The target is small nuclear ribonucleoprotein E.

Target sequence: MSGHRQRVMVQPINVIFKNLQQKTKVVIWLYDNAETRISGTIIGFDEFMNVVLDDAEEVYVGKAAAPGKTNRTIGRILLKGDNITLIQPAL

Starting minibinder sequence: NLVIIFFNVSFEKAKELLKQLVKEEGYGMSPEEVDEIVREGFEEAKKLGLISKNPKPFYVELPQ

Predicted starting complex, target first:
Amino acid sequence: MSGHRQRVMVQPINVIFKNLQQKTKVVIWLYDNAETRISGTIIGFDEFMNVVLDDAEEVYVGKAAAPGKTNRTIGRILLKGDNITLIQPAL
Amino acid sequence: NLVIIFFNVSFEKAKELLKQLVKEEGYGMSPEEVDEIVREGFEEAKKLGLISKNPKPFYVELPQ
């Protein structure tokens, strides 16, 4: 099960973003909004960690979620890095 | 491996968020395992001089 010790890395992240770019969908948690997340495909980023998502959707969680409430399609967007809390793979 | 990238948060906040994420997603990990991974990674980053007042984005790899 745990053959490898995983660790927190604080090194340059651009290699990680390059590996994520145009491959899989991600879910992004927002800094000032714990009730909405953004899903989409990373198609671009810069050295300030601003991220361009394609096929983006708003995903509602917590108090914003409701039975039967579906994601809202928003298309292609730029997320400023200082508004991002975390990025996870969308499995 | 799963890569979770954290922005604009302290290591303590990232630990909270990672525990929340593991609870939501299941990843096959306990909160105690998350604590160990984050603590060990934080100590390594601190030893390497990578901890600053204004942290850069960082990432955590979780086993599958």

Nothing here rests on measurement; every structure and every effect on binding is a prediction.

## Candidate 1

With E to V at position 24 and V to E at position 60, the binder is predicted to grip the target far worse than its parent, the starting design. In the parent, helix residue E24 forms a salt bridge with target R37, and strand residue V60 lies against target V8. The candidate cannot be placed reliably, perhaps because it both removes a paired charge and puts a charge at a nonpolar contact. The parent, always the best design so far, stays unchanged.

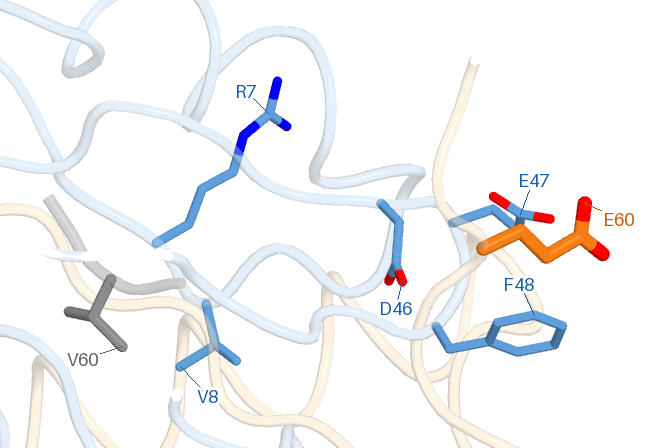
V to E at position 60, overlaid on the parent's pose near target R7 and V8, with the old side chain gray, the new one orange and target residues blue. Only one of the repeated predictions is pictured each time, with dashes for its possible hydrogen bonds; the description keeps to bonds found in a majority of the models.

## Candidate 2

After N to Y at position 8, A to N at position 45 and L to H at position 62, the predicted affinity is much lower. No dependable complex emerges. The parent's N8 only grazes the target around G81 and D82, and its A45 and L62 make no lasting contact, so the contacts do not explain the loss.

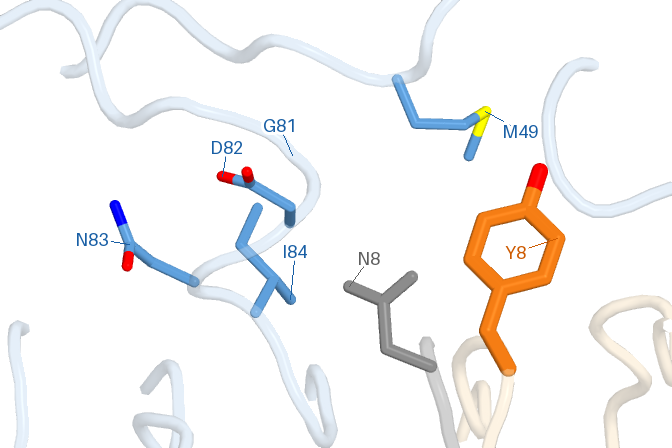
N to Y at position 8, with target G81, D82 and I84.

## Candidate 3

In terms of predicted binding, V to T at position 3, F to I at position 7 and G to A at position 41 make the binder superior to the parent. On the binder's first strand, I7 touches fewer residues than phenylalanine but retains target M49, I84 and the backbone hydrogen bond with T85. Binder T3 meets target V15, A41 meets target V8, and I5 gains target P12 and V15. A smaller residue at 7 may let the strand settle better, although no mutation can be credited alone. All three are carried forward.

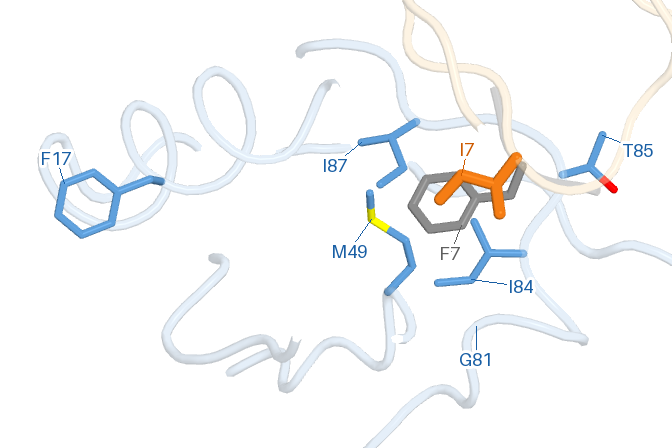
F to I at position 7, with target M49, I84 and T85.

## Candidate 4

As for A to Y at position 41 and Y to F at position 59, the binder is expected to bind about as well as before. Binder Y41 still touches target V8. Binder F59 stays against target M9 and gains Q11, but loses P12, V15 and a backbone hydrogen bond with M9. A new hydrogen bond from binder Y27 to target Q88 may help compensate. Neither mutation is kept.

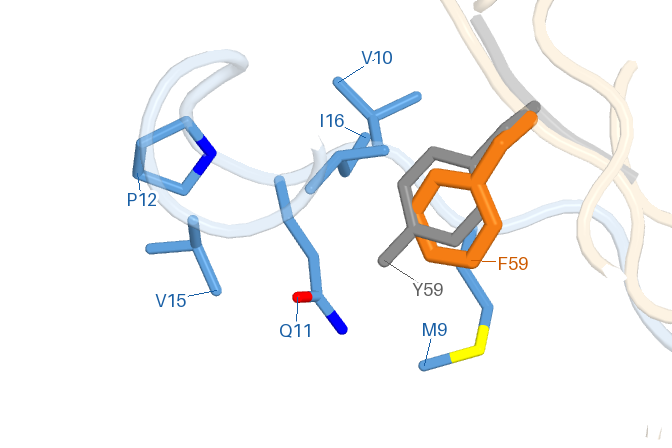
Y to F at position 59, with target M9, Q11, P12 and V15.

## Candidate 5

With L to M at position 17 and P to A at position 57, the modelled binder grips the target far better. Where binder L17 reaches only target W29, M17 also reaches T85 and L86, plausibly because its longer, flexible side chain follows the surface of the target's sheet. The binder shifts, and position 57 trades target P12 and M49 for I13. Either mutation could drive the gain, and both enter the new parent.

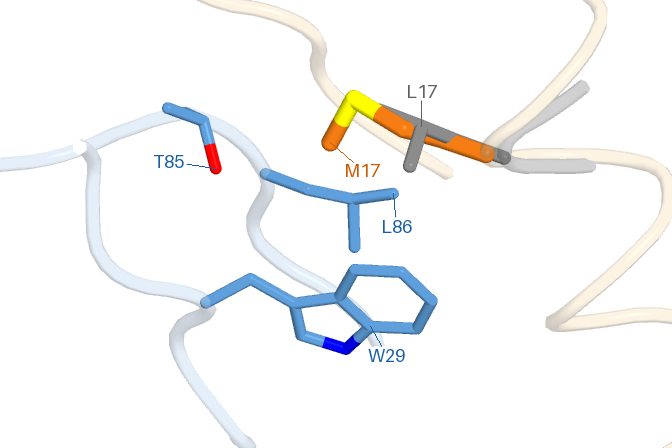
L to M at position 17, with target W29, T85 and L86.

## Candidate 6

After L to V at position 2, F to D at position 6 and I to M at position 7, the computed affinity is far lower. The candidate has no trustworthy placement. In the parent, these positions cover target P89, L86, and M49 with I84, respectively. Aspartate is the likeliest culprit, since burying a charge against target L86 would be costly, but its effect is not isolated.

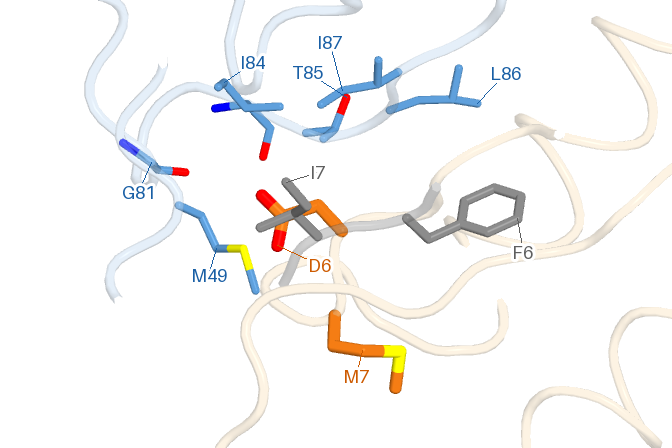
I to M at position 7 and F to D at position 6, overlaid on the parent's pose near target M49, I84 and L86.

## Candidate 7

For binding the target, I to Y at position 5 and M to I at position 17 are predicted to leave the binder far inferior to the parent. Binder I17 keeps methionine's partners. Binder Y5 retains its backbone hydrogen bond with target I87, but its side chain leaves F17 and I87 and reaches L20, and the binder moves. The ring may be too bulky for the seam between the paired strands.

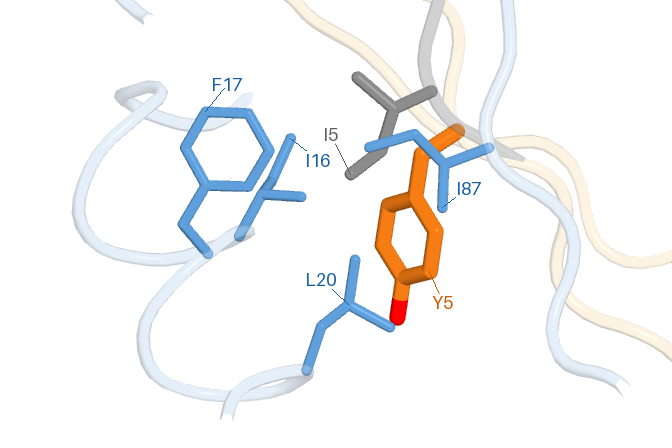
I to Y at position 5, with target I16, F17, L20 and I87.

## Candidate 8

As for I to F at position 7 and M to L at position 17, both reversions, the binder ends up binding worse in the prediction. Binder F7 adds target F17, T85 and I87, but neighbouring I5 loses its side-chain contact with target I87, and L17 loses target L86. Extra contacts at one position evidently need not improve the whole interface. The parent keeps I7 and M17.

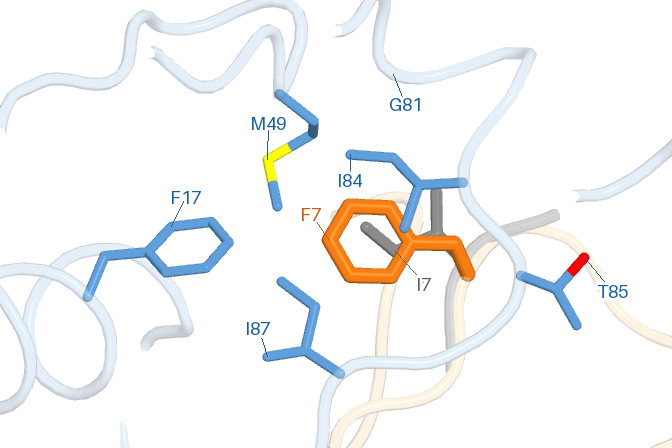
I to F at position 7, with target F17, M49 and I87.

## Candidate 9

With L to R at position 48 and L to Y at position 50, the binder is predicted to grip much better. Binder loop residue L50 has no stable partner, whereas Y50 lies along target M9 through P12 and hydrogen bonds to the backbone of M9 and Q11. Tyrosine suits such an extended stretch, offering a ring to nonpolar side chains and a hydroxyl to exposed backbone. Binder position 48 gives up target V10 and merely brushes M9, so Y50 seems the likelier contributor, though it is not tested alone. Both mutations pass to the new parent.

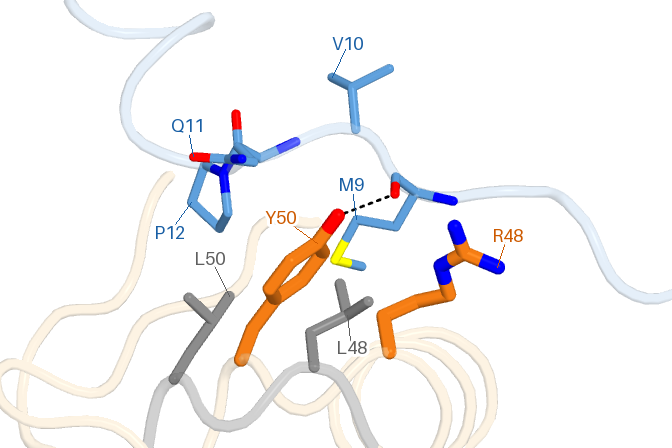
L to Y at position 50 and L to R at position 48, with target M9 through P12.

## Candidate 10

After I to N at position 7 and E to V at position 24, the expected affinity is lower. Binder N7 gains hydrogen bonds to the backbone of target G81 and I84 but gives up nonpolar contact with I84 and I87. Binder V24 cannot form the salt bridge with target R37. The new bonds apparently fail to repay these losses and the cost of stripping water from an amide.

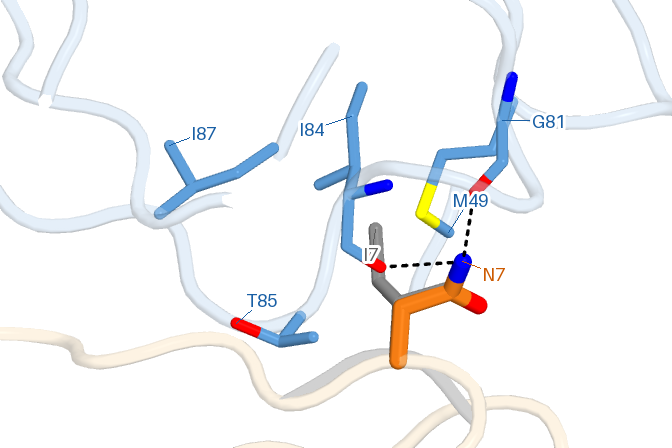
I to N at position 7, with target M49, G81 and I84.

## Candidate 11

In terms of modelled binding, T to I at position 3, I to W at position 5 and Y to L at position 50 make the binder far inferior to the parent. Binder L50 retains only target V10, without tyrosine's hydrogen bonds. Binder I3 and W5 both lose target V15, and the tryptophan reaches target Q11 and N19. A large ring at position 5 again accompanies a displaced binder, although the loss of Y50 may matter as much.

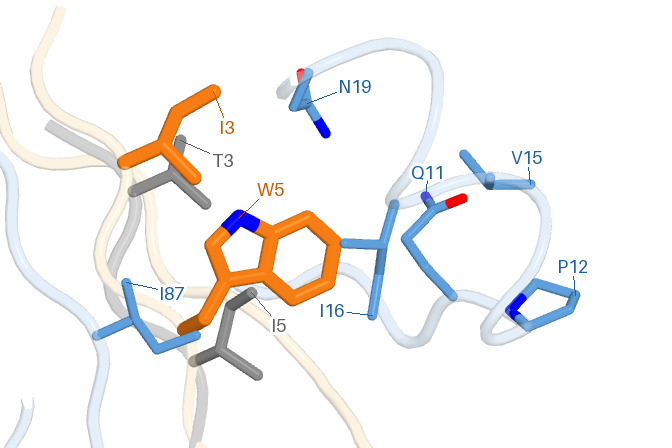
I to W at position 5 and T to I at position 3, with target Q11, V15, I16 and N19.

## Candidate 12

As for V to H at position 9 and F to W at position 58, the binder is computed to bind far worse. Binder H9 adds hydrogen bonds to target T85, while W58 loosens the contact with target M9. Elsewhere, binder I5, I7 and A57 lose target I16, I87 and M49, respectively. Accommodating the larger residues may disturb nonpolar contacts worth more than the added bonds.

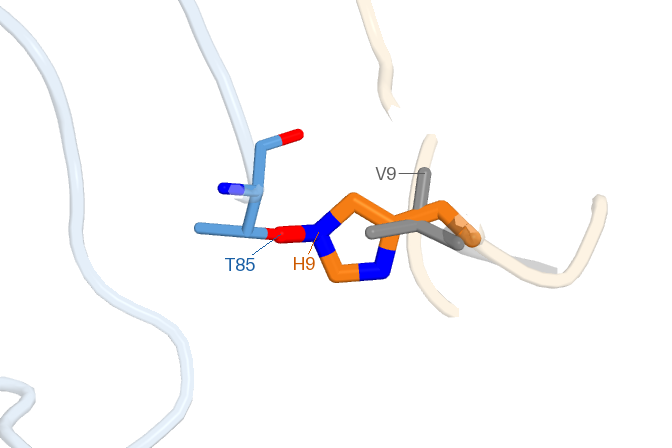
V to H at position 9, with target T85.

## Candidate 13

With I to Q at position 4, E to K at position 25 and R to K at position 48, the predicted grip is much weaker. The parent's I4 rests on target L86 and Q88, which Q4 only skims. Binder K25 loses target L91, while position 48 remains marginal. The binder shifts, and its T3 and I5 leave target V15, suggesting that a nonpolar residue at 4 helps seat the strand.

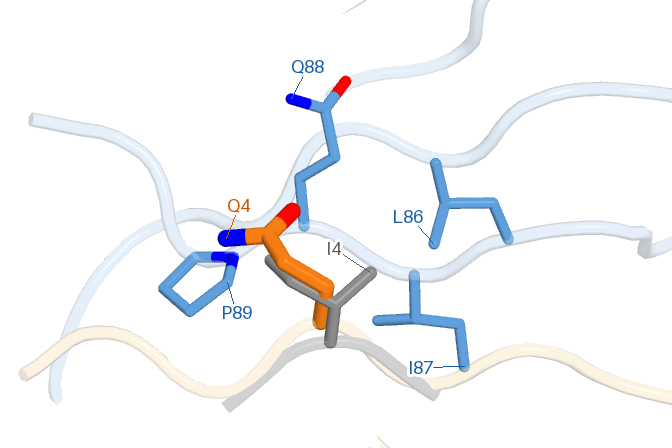
I to Q at position 4, with target L86 and Q88.

## Candidate 14

After K to S at position 47 and P to W at position 55, the modelled affinity is lower. Binder position 47 has no persistent partner in either design. Binder P55 touches target F48 and M49, but W55 keeps only M49, and Y50 loses its hydrogen bond to target M9. Proline's rigidity may help hold this binder loop in shape.

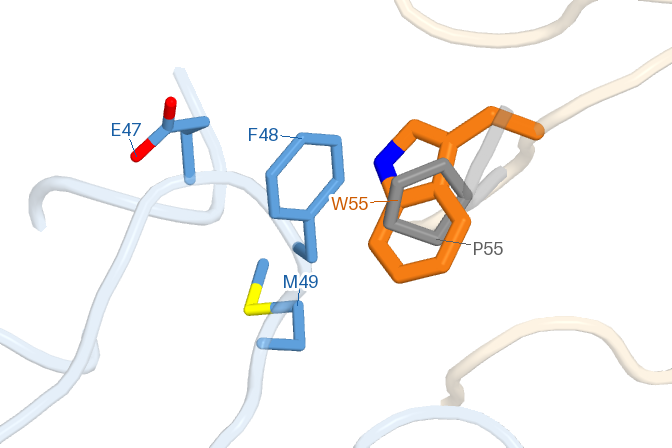
P to W at position 55, with target F48 and M49.

## Candidate 15

In predicted binding, E to M at position 25 and F to W at position 58 put the binder on par with the parent. Binder M25 preserves the contact with target L91, so a charge seems unnecessary there. Binder W58 again makes only glancing contact. Its tolerance here points to H9 as the main problem in candidate 12, unless M25 is compensating. The parent is retained.

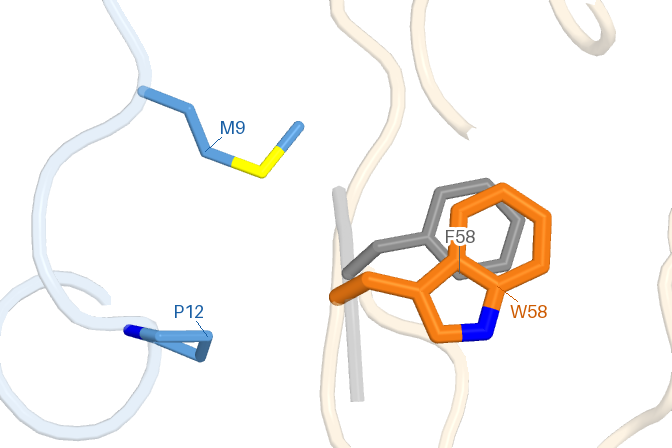
F to W at position 58, with target M9 and P12.

## Candidate 16

As for A to V at position 41 and Y to V at position 59, the binder ends up with far worse predicted binding. Binder V59 still touches target V10, P12 and V15, but loses M9 and the hydrogen bond to the V10 backbone. Binder V41 finds no regular partner, and E44 loses its hold on target M9. Together, the mutations appear to loosen the target's N-terminal segment.

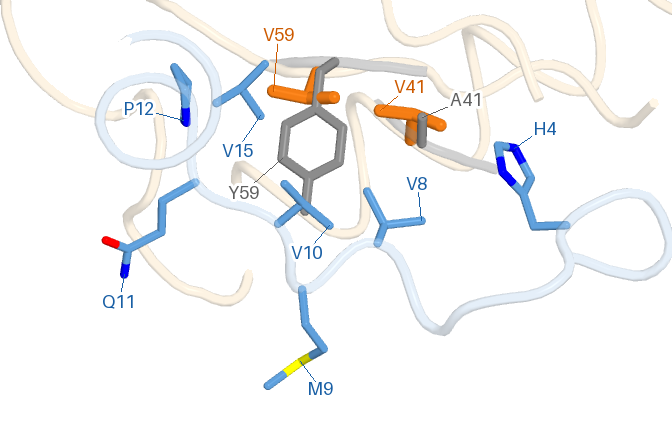
Y to V at position 59 and A to V at position 41, with target M9, V10, P12 and V15.

## Candidate 17

With L to F at position 2, I to D at position 7 and A to F at position 57, the binder is expected to grip far worse. No credible arrangement emerges, so only the parent offers clues. Binder D7 would bring a charge among target M49, I84 and I87. The new rings might also crowd target P89 and L91 at position 2, or P12 and M49 at position 57.

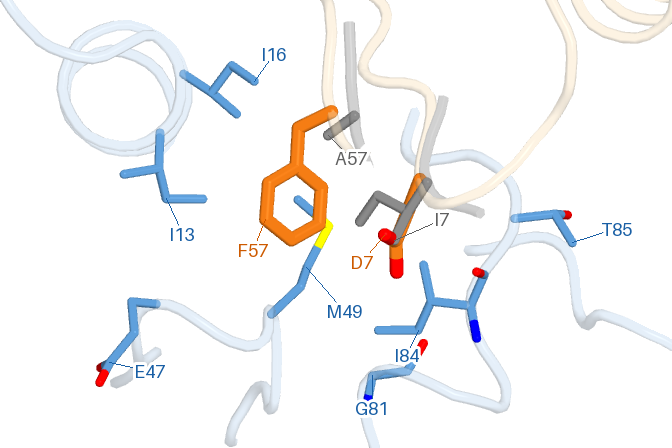
I to D at position 7 and A to F at position 57, with target I16, M49 and I84.

## Candidate 18

After M to L at position 17, A to G at position 41 and R to L at position 48, the computed affinity is lower. All three restore starting residues. Binder L17 keeps target W29 but loses T85 and L86, while positions 41 and 48 have little contact either way. This agrees with candidate 8 in suggesting that methionine's reach matters, though glycine could also destabilize the binder's second helix.

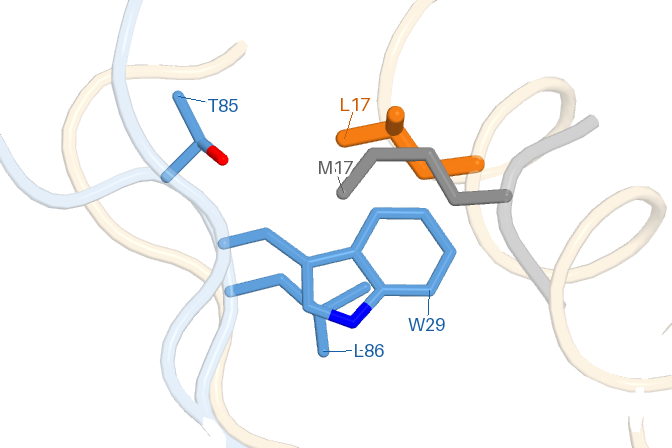
M to L at position 17, with target W29, T85 and L86.

## Candidate 19

In terms of expected binding, I to L at position 5 and F to I at position 6 leave the binder level with the parent. Binder L5 keeps target V15, I16 and I87, including the backbone hydrogen bond, and adds P12. Binder I6 loses target L86. Either both changes are mild or they offset each other, and neither is adopted.

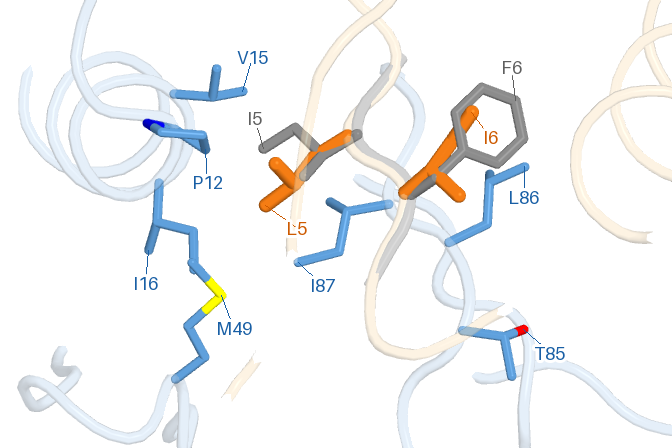
I to L at position 5 and F to I at position 6, with target P12, V15, I16, L86 and I87.

## What the target wants

The best design is candidate 9, which is predicted to bind far better than the start. It carries the new residues T3, I7, M17, A41, R48, Y50 and A57.

Final sequence: NLTIIFINVSFEKAKEMLKQLVKEEGYGMSPEEVDEIVREAFEEAKKRGYISKNPKAFYVELPQ

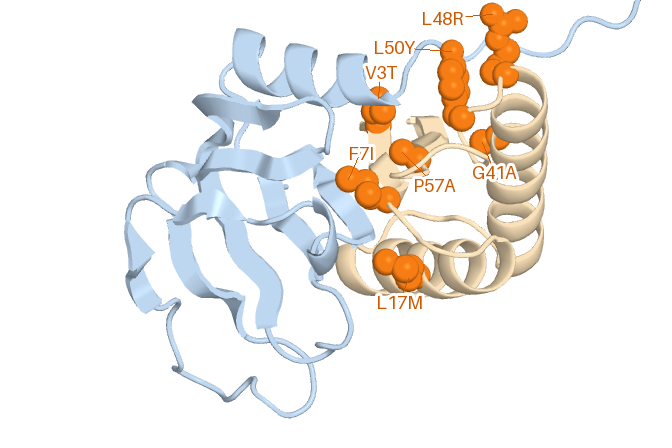
The whole final complex, with the target pale blue, the binder pale orange and side chains that differ from the start as orange spheres.

The predictions favor a binder strand whose positions 5 and 7 pair with the backbone of target I87 and T85. Medium-sized aliphatic side chains suit it: isoleucine at 4 against target L86, isoleucine or leucine at 5 against target V15 and I16, and isoleucine at 7 against target M49 and I84. On the first helix, they favor methionine at 17, spanning target W29, T85 and L86, and glutamate at 24, opposite target R37. Tyrosines at 50 and 59 hold the target's M9 to P12 stretch through nonpolar contact and hydrogen bonds to its backbone, helped by binder E44, while proline at 55 covers target F48 and M49.

The predictions disfavor designs with large rings at binder positions 5 or 55, polar or charged residues at 4, 6 or 7, histidine at 9, or valine at 59. Positions 25, 41 and 58 appear more tolerant. Because every candidate combines mutations, these preferences remain inferences. Across them, added hydrogen bonds accompany better predicted binding when they come with new nonpolar contact, and worse predicted binding when they come at its expense.